Researcher: The target is an EamA domain-containing protein from Dikarya, possibly just one domain of it: MPSLPAATVYAFGFTSFLFGITTLLNPSHGLEALSLHPGARPAVISSSLAAVAMGIYYALAAYQENRAFFWLTVPMRSLTATVFLGMGGGWMAPGVWEGAGAMLTLGALLWEGREKARRAGMKERGG

The starting nanobody, numbered sequentially rather than by an antibody scheme, is: DVQLVESGGGLVQPGGSLRLSCAASGRPLYGYIIGWFRQAPGKEREFIGAIRWGGGSTYYAVSEKGRFTISRDNSKNTLYLQMNSLRPEDTAVYYCAADYDTVGAANDLYYDYWGQGTLVTVSS

Predicted structure:
């Protein structure tokens, strides 16, 4: 079973992959969801490919238990959340998704560190 | 979950050499640190050394000064402990252990996955 931080990264990778696939299959839905002009169709398709790729890369990093990657996602997704929330309107939903995801991964990483320290303290007292 | 199996233990004469193996399975090891520990009868478990699998960096307990070498075979997911110039006080059960690549490599309390151990006896 994956670690808790890896599970949060899997969840984001899966949702990013699904968003990318569904938007590639139906770009008009993506245009409507973000309140974009139909002329933005090539940009929506391009970003959908990036979302698919990002989903796959996140899943790989989660499978590898790559904690350098997990720690890096926290500031990067936080930046994304800040920008999207600042844009407002249709971008609020993806902004919240990025921010919540970053906070979940951060929380999982901090919990893991505390739990290991707690178990180490209990083992010393039991010894 | 990572599963670990040690092998290669046995009886060896003082001054001899022995190579222990730790076969890992269940998951890719990229994000893991894998270490060797030993426990002599009636003593506390002692850190020998570890390897950070992703980068290959090795760390050794100061007390093992050049007698022991840790290496890996990525294709076989196997960690090795080469022990040279063995002494009777090296007699112990040797364990490999794995954990997510975090700080605290020498602290056995931070390792969550353990092998069953392999007995090394150094005696004439």
């Amino acid at each position: 079973m994956p670690s808790l931080p890896a599970a949060t990264v899997y969840a984001f990778g899966f949702t990013s992959f699904l968003f990318g696939i569904t938007t590639l299959l139906n770009p008009s839905h993506g245009l409507e969801a973000l309140s974009l002009h139909p002329g933005a169709r090539p940009a929506v398709i391009s970003s959908s490919l990036a979302a698919v790729a990002m989903g796959i890369y996140y899943a790989l990093a989660a499978y590898q238990e790559n904690r350098a990657f997990f720690w890096l996602t926290v500031p990067m997704r936080s930046l994304t959340a800040t920008v999207f929330l600042g844009m407002g309107g249709g971008w609020m939903a993806p902004g919240v998704w990025e921010g919540a995801g970053a906070m979940l991964t951060l929380g999982a990483l901090l919990w893991e560190g505390r739990e290991k320290a707690r178990r180490a303290g209990m083992k010393e007292r039991g010894g | 979950d990572v599963q670990l199996v040690e092998s290669g233990g046995g009886l060896v004469q003082p001054g001899g050499s022995l190579r222990l193996s730790c076969a890992a399975s269940g998951r890719p090891l990229y994000g893991y640190i894998i270490g060797w520990f030993r426990q002599a009868p009636g003593k506390e478990r002692e850190f020998i050394g570890a390897i950070r699998w992703g980068g290959g960096s090795t760390y050794y307990a100061v007390s093992e000064k050049g007698r022991f070498t840790i290496s890996r075979d990525n294709s076989k997911n196997t960690l090795y402990l080469q022990m040279n110039s063995l002494r009777p006080e090296d007699t112990a059960v040797y364990y490999c252990a794995a954990d997510y690549d975090t700080v605290g490599a020498a602290n056995d309390l931070y390792y969550d996955y353990w092998g069953q151990g392999t007995l090394v006896t150094v005696s004439s």

How does it sit?

Modeller: However plausible they seem, these structures and binding effects are all computed, not measured. In the binder's CDR1, R27 forms a salt bridge with target E65 and hydrogen-bonds to the backbone of target Y63. P28 rests against target Y63, Y30 lies on target Q64 and N66, and G31 makes a backbone-to-backbone hydrogen bond with target Q64.

In CDR3, Y100 lies against target S3, E65 and R67. D99 forms a salt bridge with target K116, as does D112 with target K116 and R119. Binder L109 and Y110 pack along that same helix, their backbones hydrogen-bonding to target K123 and K116 respectively.

Researcher: Taking that as the reference, the best design so far, what does R27Y+Y30T+D99W do?

Modeller: It ranks lower and cannot be placed reliably on the target. It removes the charges paired with target E65 and K116, plus the ring against target Q64 and N66. Any of these losses could be responsible.

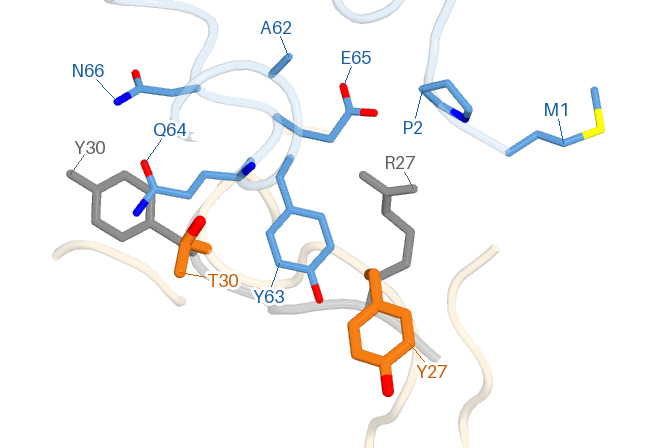
R27Y and Y30T are laid onto the earlier pose near target Y63 to N66, with old side chains gray, new ones orange and target residues blue. These views use one predicted model apiece and draw its polar contacts as dashes; some don't hold up in repeat predictions, and the text doesn't count them.

Researcher: And I34L in CDR1?

Modeller: It ranks about level, so the reference stays. Neither isomer makes lasting contact with the target.

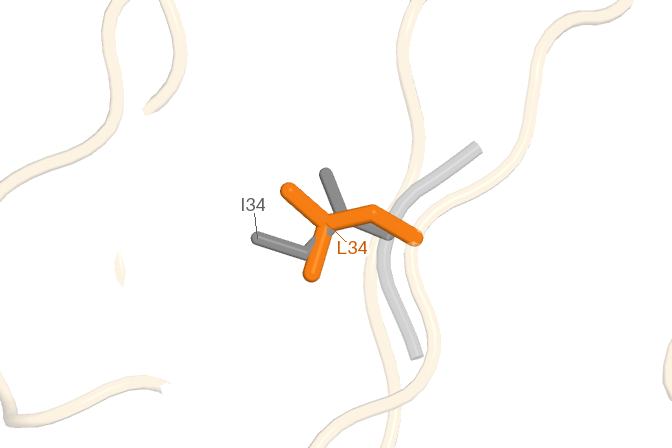
I34L is shown with no target residue close enough to draw.

Researcher: What about G31A?

Modeller: That mutation is expected to hurt. Glycine's backbone bonds to target Q64, whereas the alanine variant has no dependable pose. The loop may need a backbone shape, or a close approach, that a side chain hinders.

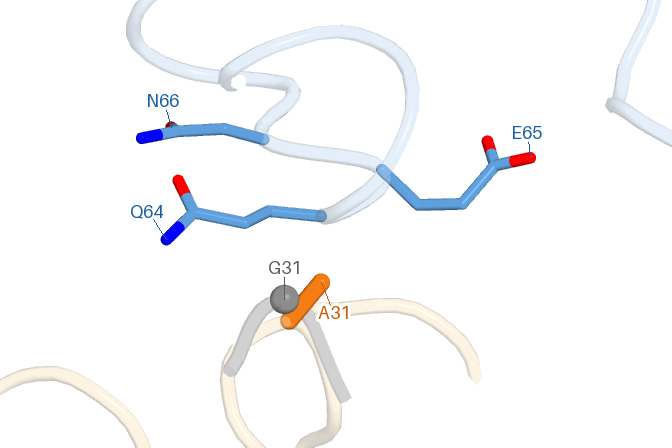
G31A appears beside target Q64, E65 and N66.

Researcher: How does R27I+P28L+D112Y fare?

Modeller: It comes out behind in the prediction, with its placement uncertain. Uncharged side chains cannot keep R27's salt bridge to target E65 or D112's to target K116 and R119, and the proline against target Y63 goes too. This round cannot separate those effects.

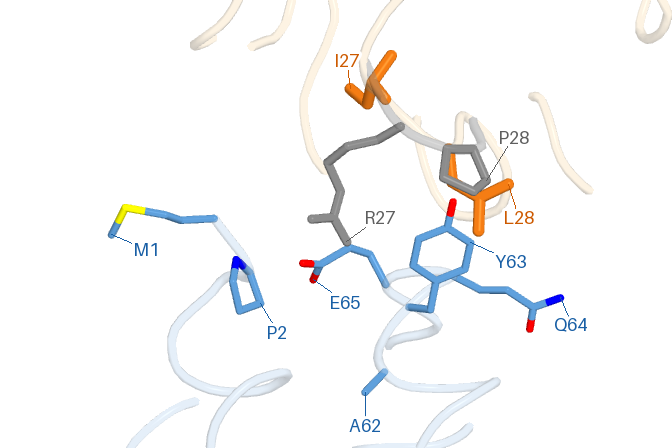
R27I and P28L are overlaid on the earlier pose near target M1, Y63 and E65.

Researcher: What happens with Y30F?

Modeller: It ranks higher and becomes the reference. Phenylalanine lies against target Q64 and N66 just as tyrosine does. The ring apparently suffices without the hydroxyl, though the unchanged contacts do not explain the gain.

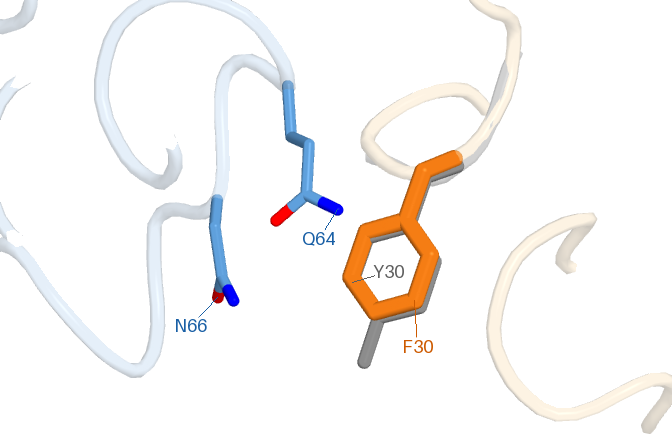
Y30F is shown with target Q64 and N66.

Researcher: And F30H at the same position?

Modeller: That is expected to be a much weaker binder, and no convincing pose emerges. Histidine is smaller and more polar, so it may cover target Q64 and N66 less well than a six-membered ring.

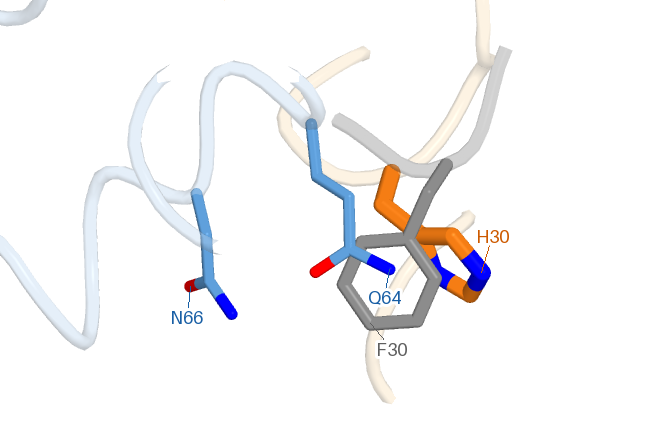
F30H appears next to target Q64 and N66.

Researcher: What does G31K+Y32L+Y100F give?

Modeller: It ranks far lower and has no reliable placement. In the reference, G31 bonds to target Q64, Y100 lies on target S3, E65 and R67, and Y32 has no stable partner. Given G31A, losing the glycine is a plausible cause, but the other mutations may contribute.

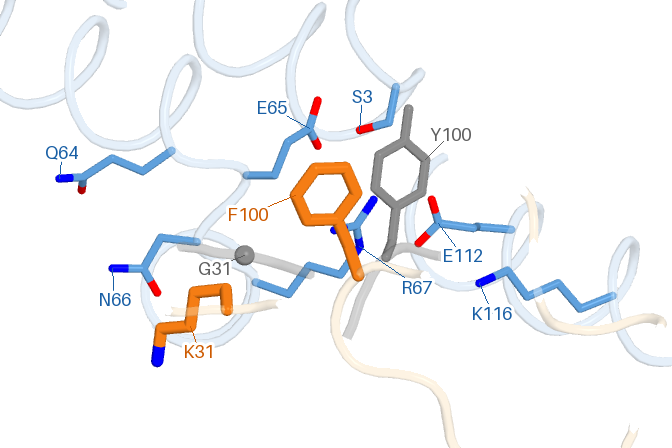
Y100F and G31K are shown with target residues including S3, Q64, E65 and R67.

Researcher: How about T102Q in CDR3?

Modeller: It is expected to help and is carried forward. Threonine only grazes target R67, and glutamine only grazes target K116, while binder Y110 gains packing against target A117. The benefit may come from how the loop settles.

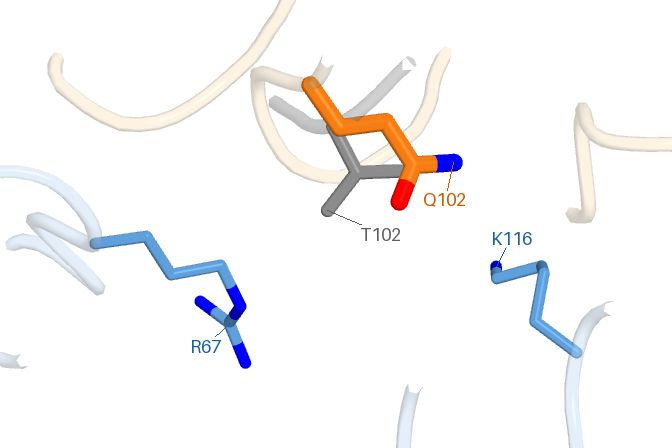
T102Q appears with target R67 and K116.

Researcher: Back in CDR1, what does P28R do?

Modeller: The prediction puts it far behind. Proline rests against target Y63, but with arginine the complex is poorly defined. A long, charged side chain probably suits that aromatic surface less than a compact, nonpolar one.

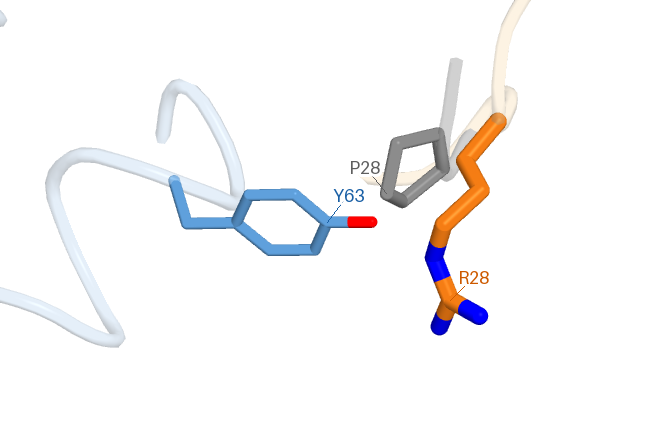
P28R is shown beside target Y63.

Researcher: And Y111W in CDR3?

Modeller: It ranks lower, so tyrosine stays. A glancing contact with target K123 gives way to an equally faint one with target K116, and binder Y110 loses its packing against target A117. The larger ring may disturb its neighbour.

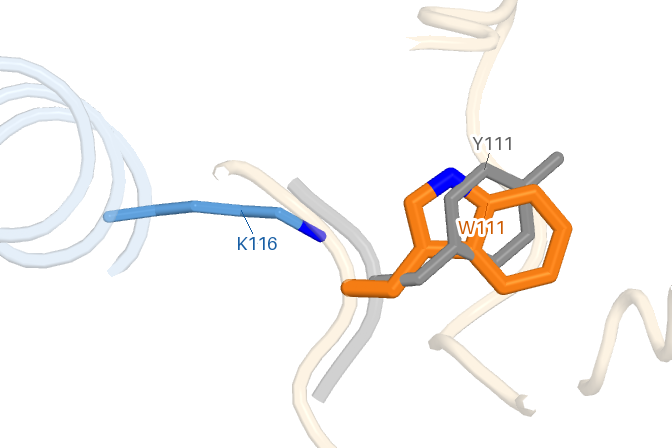
Y111W appears near target K116.

Researcher: What about P28I+Y32F+N107T?

Modeller: This is expected to be a stronger binder and becomes the reference. Isoleucine keeps a nonpolar contact with target Y63. F32 loses tyrosine's slight touch on target E65, and CDR3 position 107 has no lasting contact either way. Binder R27 also loses its hydrogen bond to target Y63. The contacts leave the gain unexplained, and no single mutation can take the credit.

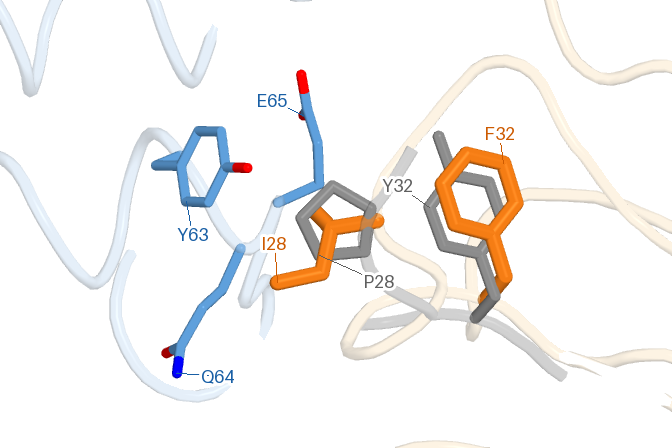
P28I and Y32F are shown with target Y63, Q64 and E65.

Researcher: How does D112Y do alone?

Modeller: It is expected to hurt. In this reference, aspartate forms salt bridges with target K116, R119 and K123, whereas tyrosine simply leans on R119, and binder Y110 loses its backbone bond to target K116. Binder D99 picks up a salt bridge to target R119 and Q102 settles against target K116, apparently without compensating. This basic helix seems to favor the acid.

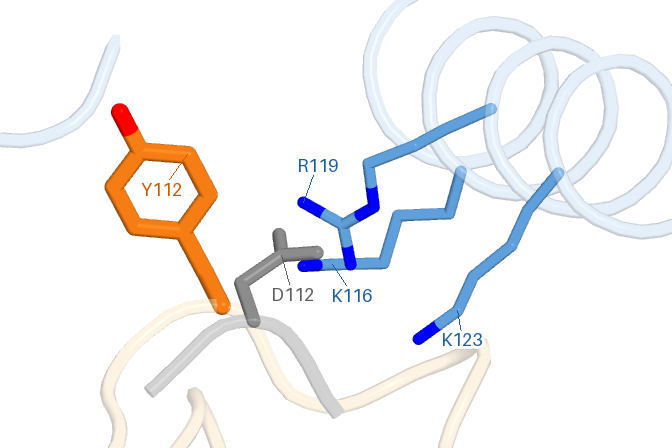
D112Y appears with target K116, R119 and K123.

Researcher: What is the effect of A106P in CDR3?

Modeller: It comes out ahead in the prediction and is kept. Neither residue holds a contact itself, but binder V103 now packs against target R67 and W71, while binder L109 gives up its packing with target A120, K123 and E124. Proline restricts the backbone, so it may reshape the loop and change which side chains meet the target.

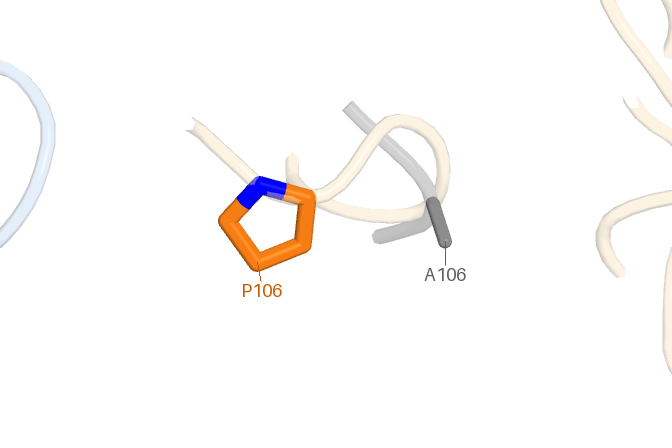
A106P is shown with the old binder laid onto the new pose and no target residue close enough to draw.

Researcher: What if F30Y restores the tyrosine?

Modeller: The ranking is essentially unchanged, and F30 stays. Phenylalanine touches target Q64 and N66, tyrosine only Q64. Phenylalanine's earlier advantage thus seems to depend on the surrounding design.

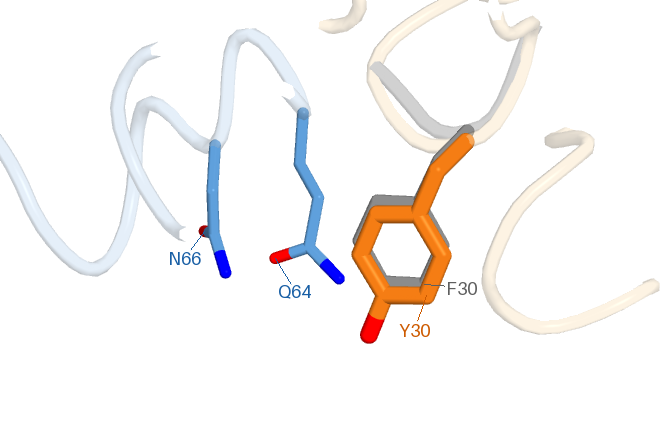
F30Y appears alongside target Q64 and N66.

Researcher: And I28L+D99Y+Q102Y?

Modeller: That combination ranks far lower, with no trustworthy pose. It removes D99's salt bridge to target K116, replaces Q102, which by now hydrogen-bonds to target E112, and reshapes the side chain against target Y63. Putting bulky rings at polar contacts may be the problem, but no mutation is isolated.

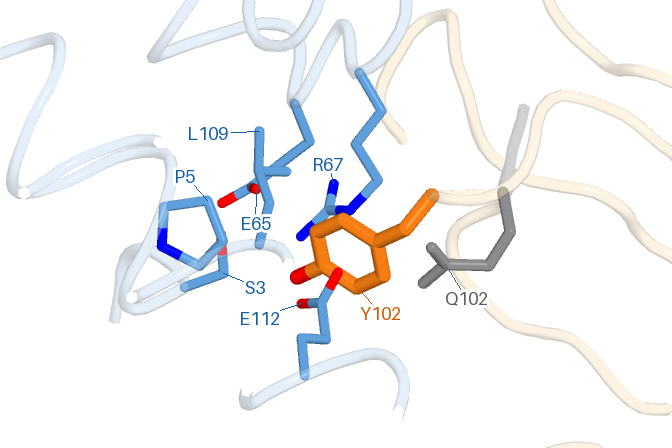
Q102Y is laid onto the earlier pose near target S3, R67 and E112.

Researcher: What does Y100R do?

Modeller: It is expected to hurt badly. Tyrosine fits against target S3, E65 and R67, while the arginine variant cannot be positioned with confidence. Arginine could in principle pair with target E65, but losing the ring and bringing positive charge near target R67 may outweigh that.

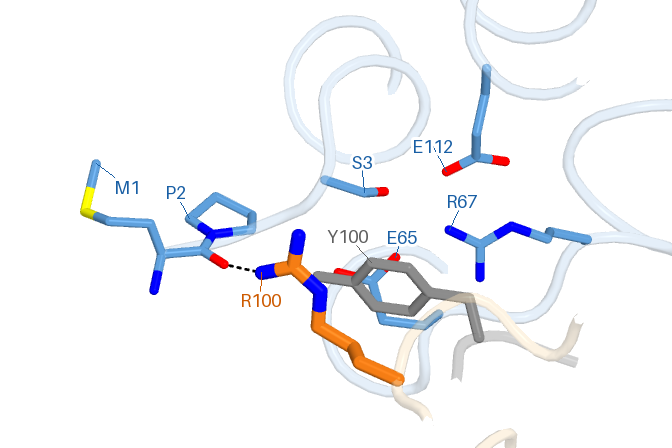
Y100R is shown with target residues including S3, E65 and R67.

Researcher: Which design is best overall?

Modeller: The one carrying P28I+Y30F+Y32F+T102Q+A106P+N107T. It ranks far higher than the start and has a confidently predicted interface. Its sequence is: DVQLVESGGGLVQPGGSLRLSCAASGRILFGFIIGWFRQAPGKEREFIGAIRWGGGSTYYAVSEKGRFTISRDNSKNTLYLQMNSLRPEDTAVYYCAADYDQVGAPTDLYYDYWGQGTLVTVSS

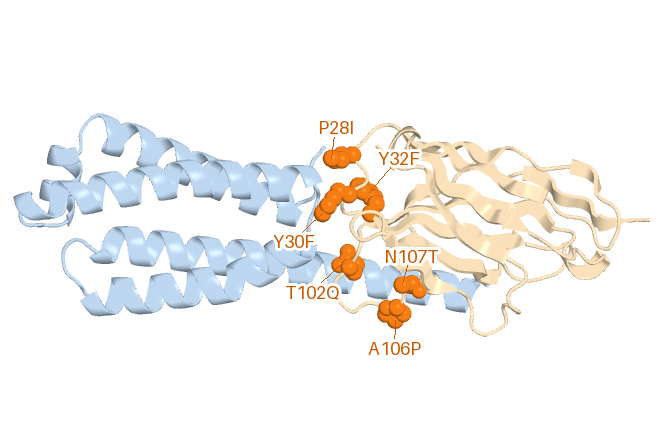
The whole final complex has the target in pale blue, the binder in pale orange and side chains that differ from the start as orange spheres.

Researcher: What does this target want from a binder?

Modeller: In CDR1, the predictions favor a close fit along target Y63 to N66: a compact nonpolar residue at 28, phenylalanine or tyrosine at 30, and glycine at 31. R27 supplies the charge opposite target E65, though it is never changed alone.

In CDR3, they favor Y100 against target S3, E65 and R67, glutamine at 102 near target E112, and proline at 106, which accompanies V103 packing against target R67, A68 and W71. Binder Y110 lies along the target's basic helix, where acids at binder positions 99 and 112 pair with target K116 and R119. The evidence is more direct for D112, since D99 changes only in combinations.

The predictions argue against swapping those acids for aromatics, and against arginine at 28 or 100, histidine at 30, tryptophan at 111, or even a side chain as small as alanine's at 31.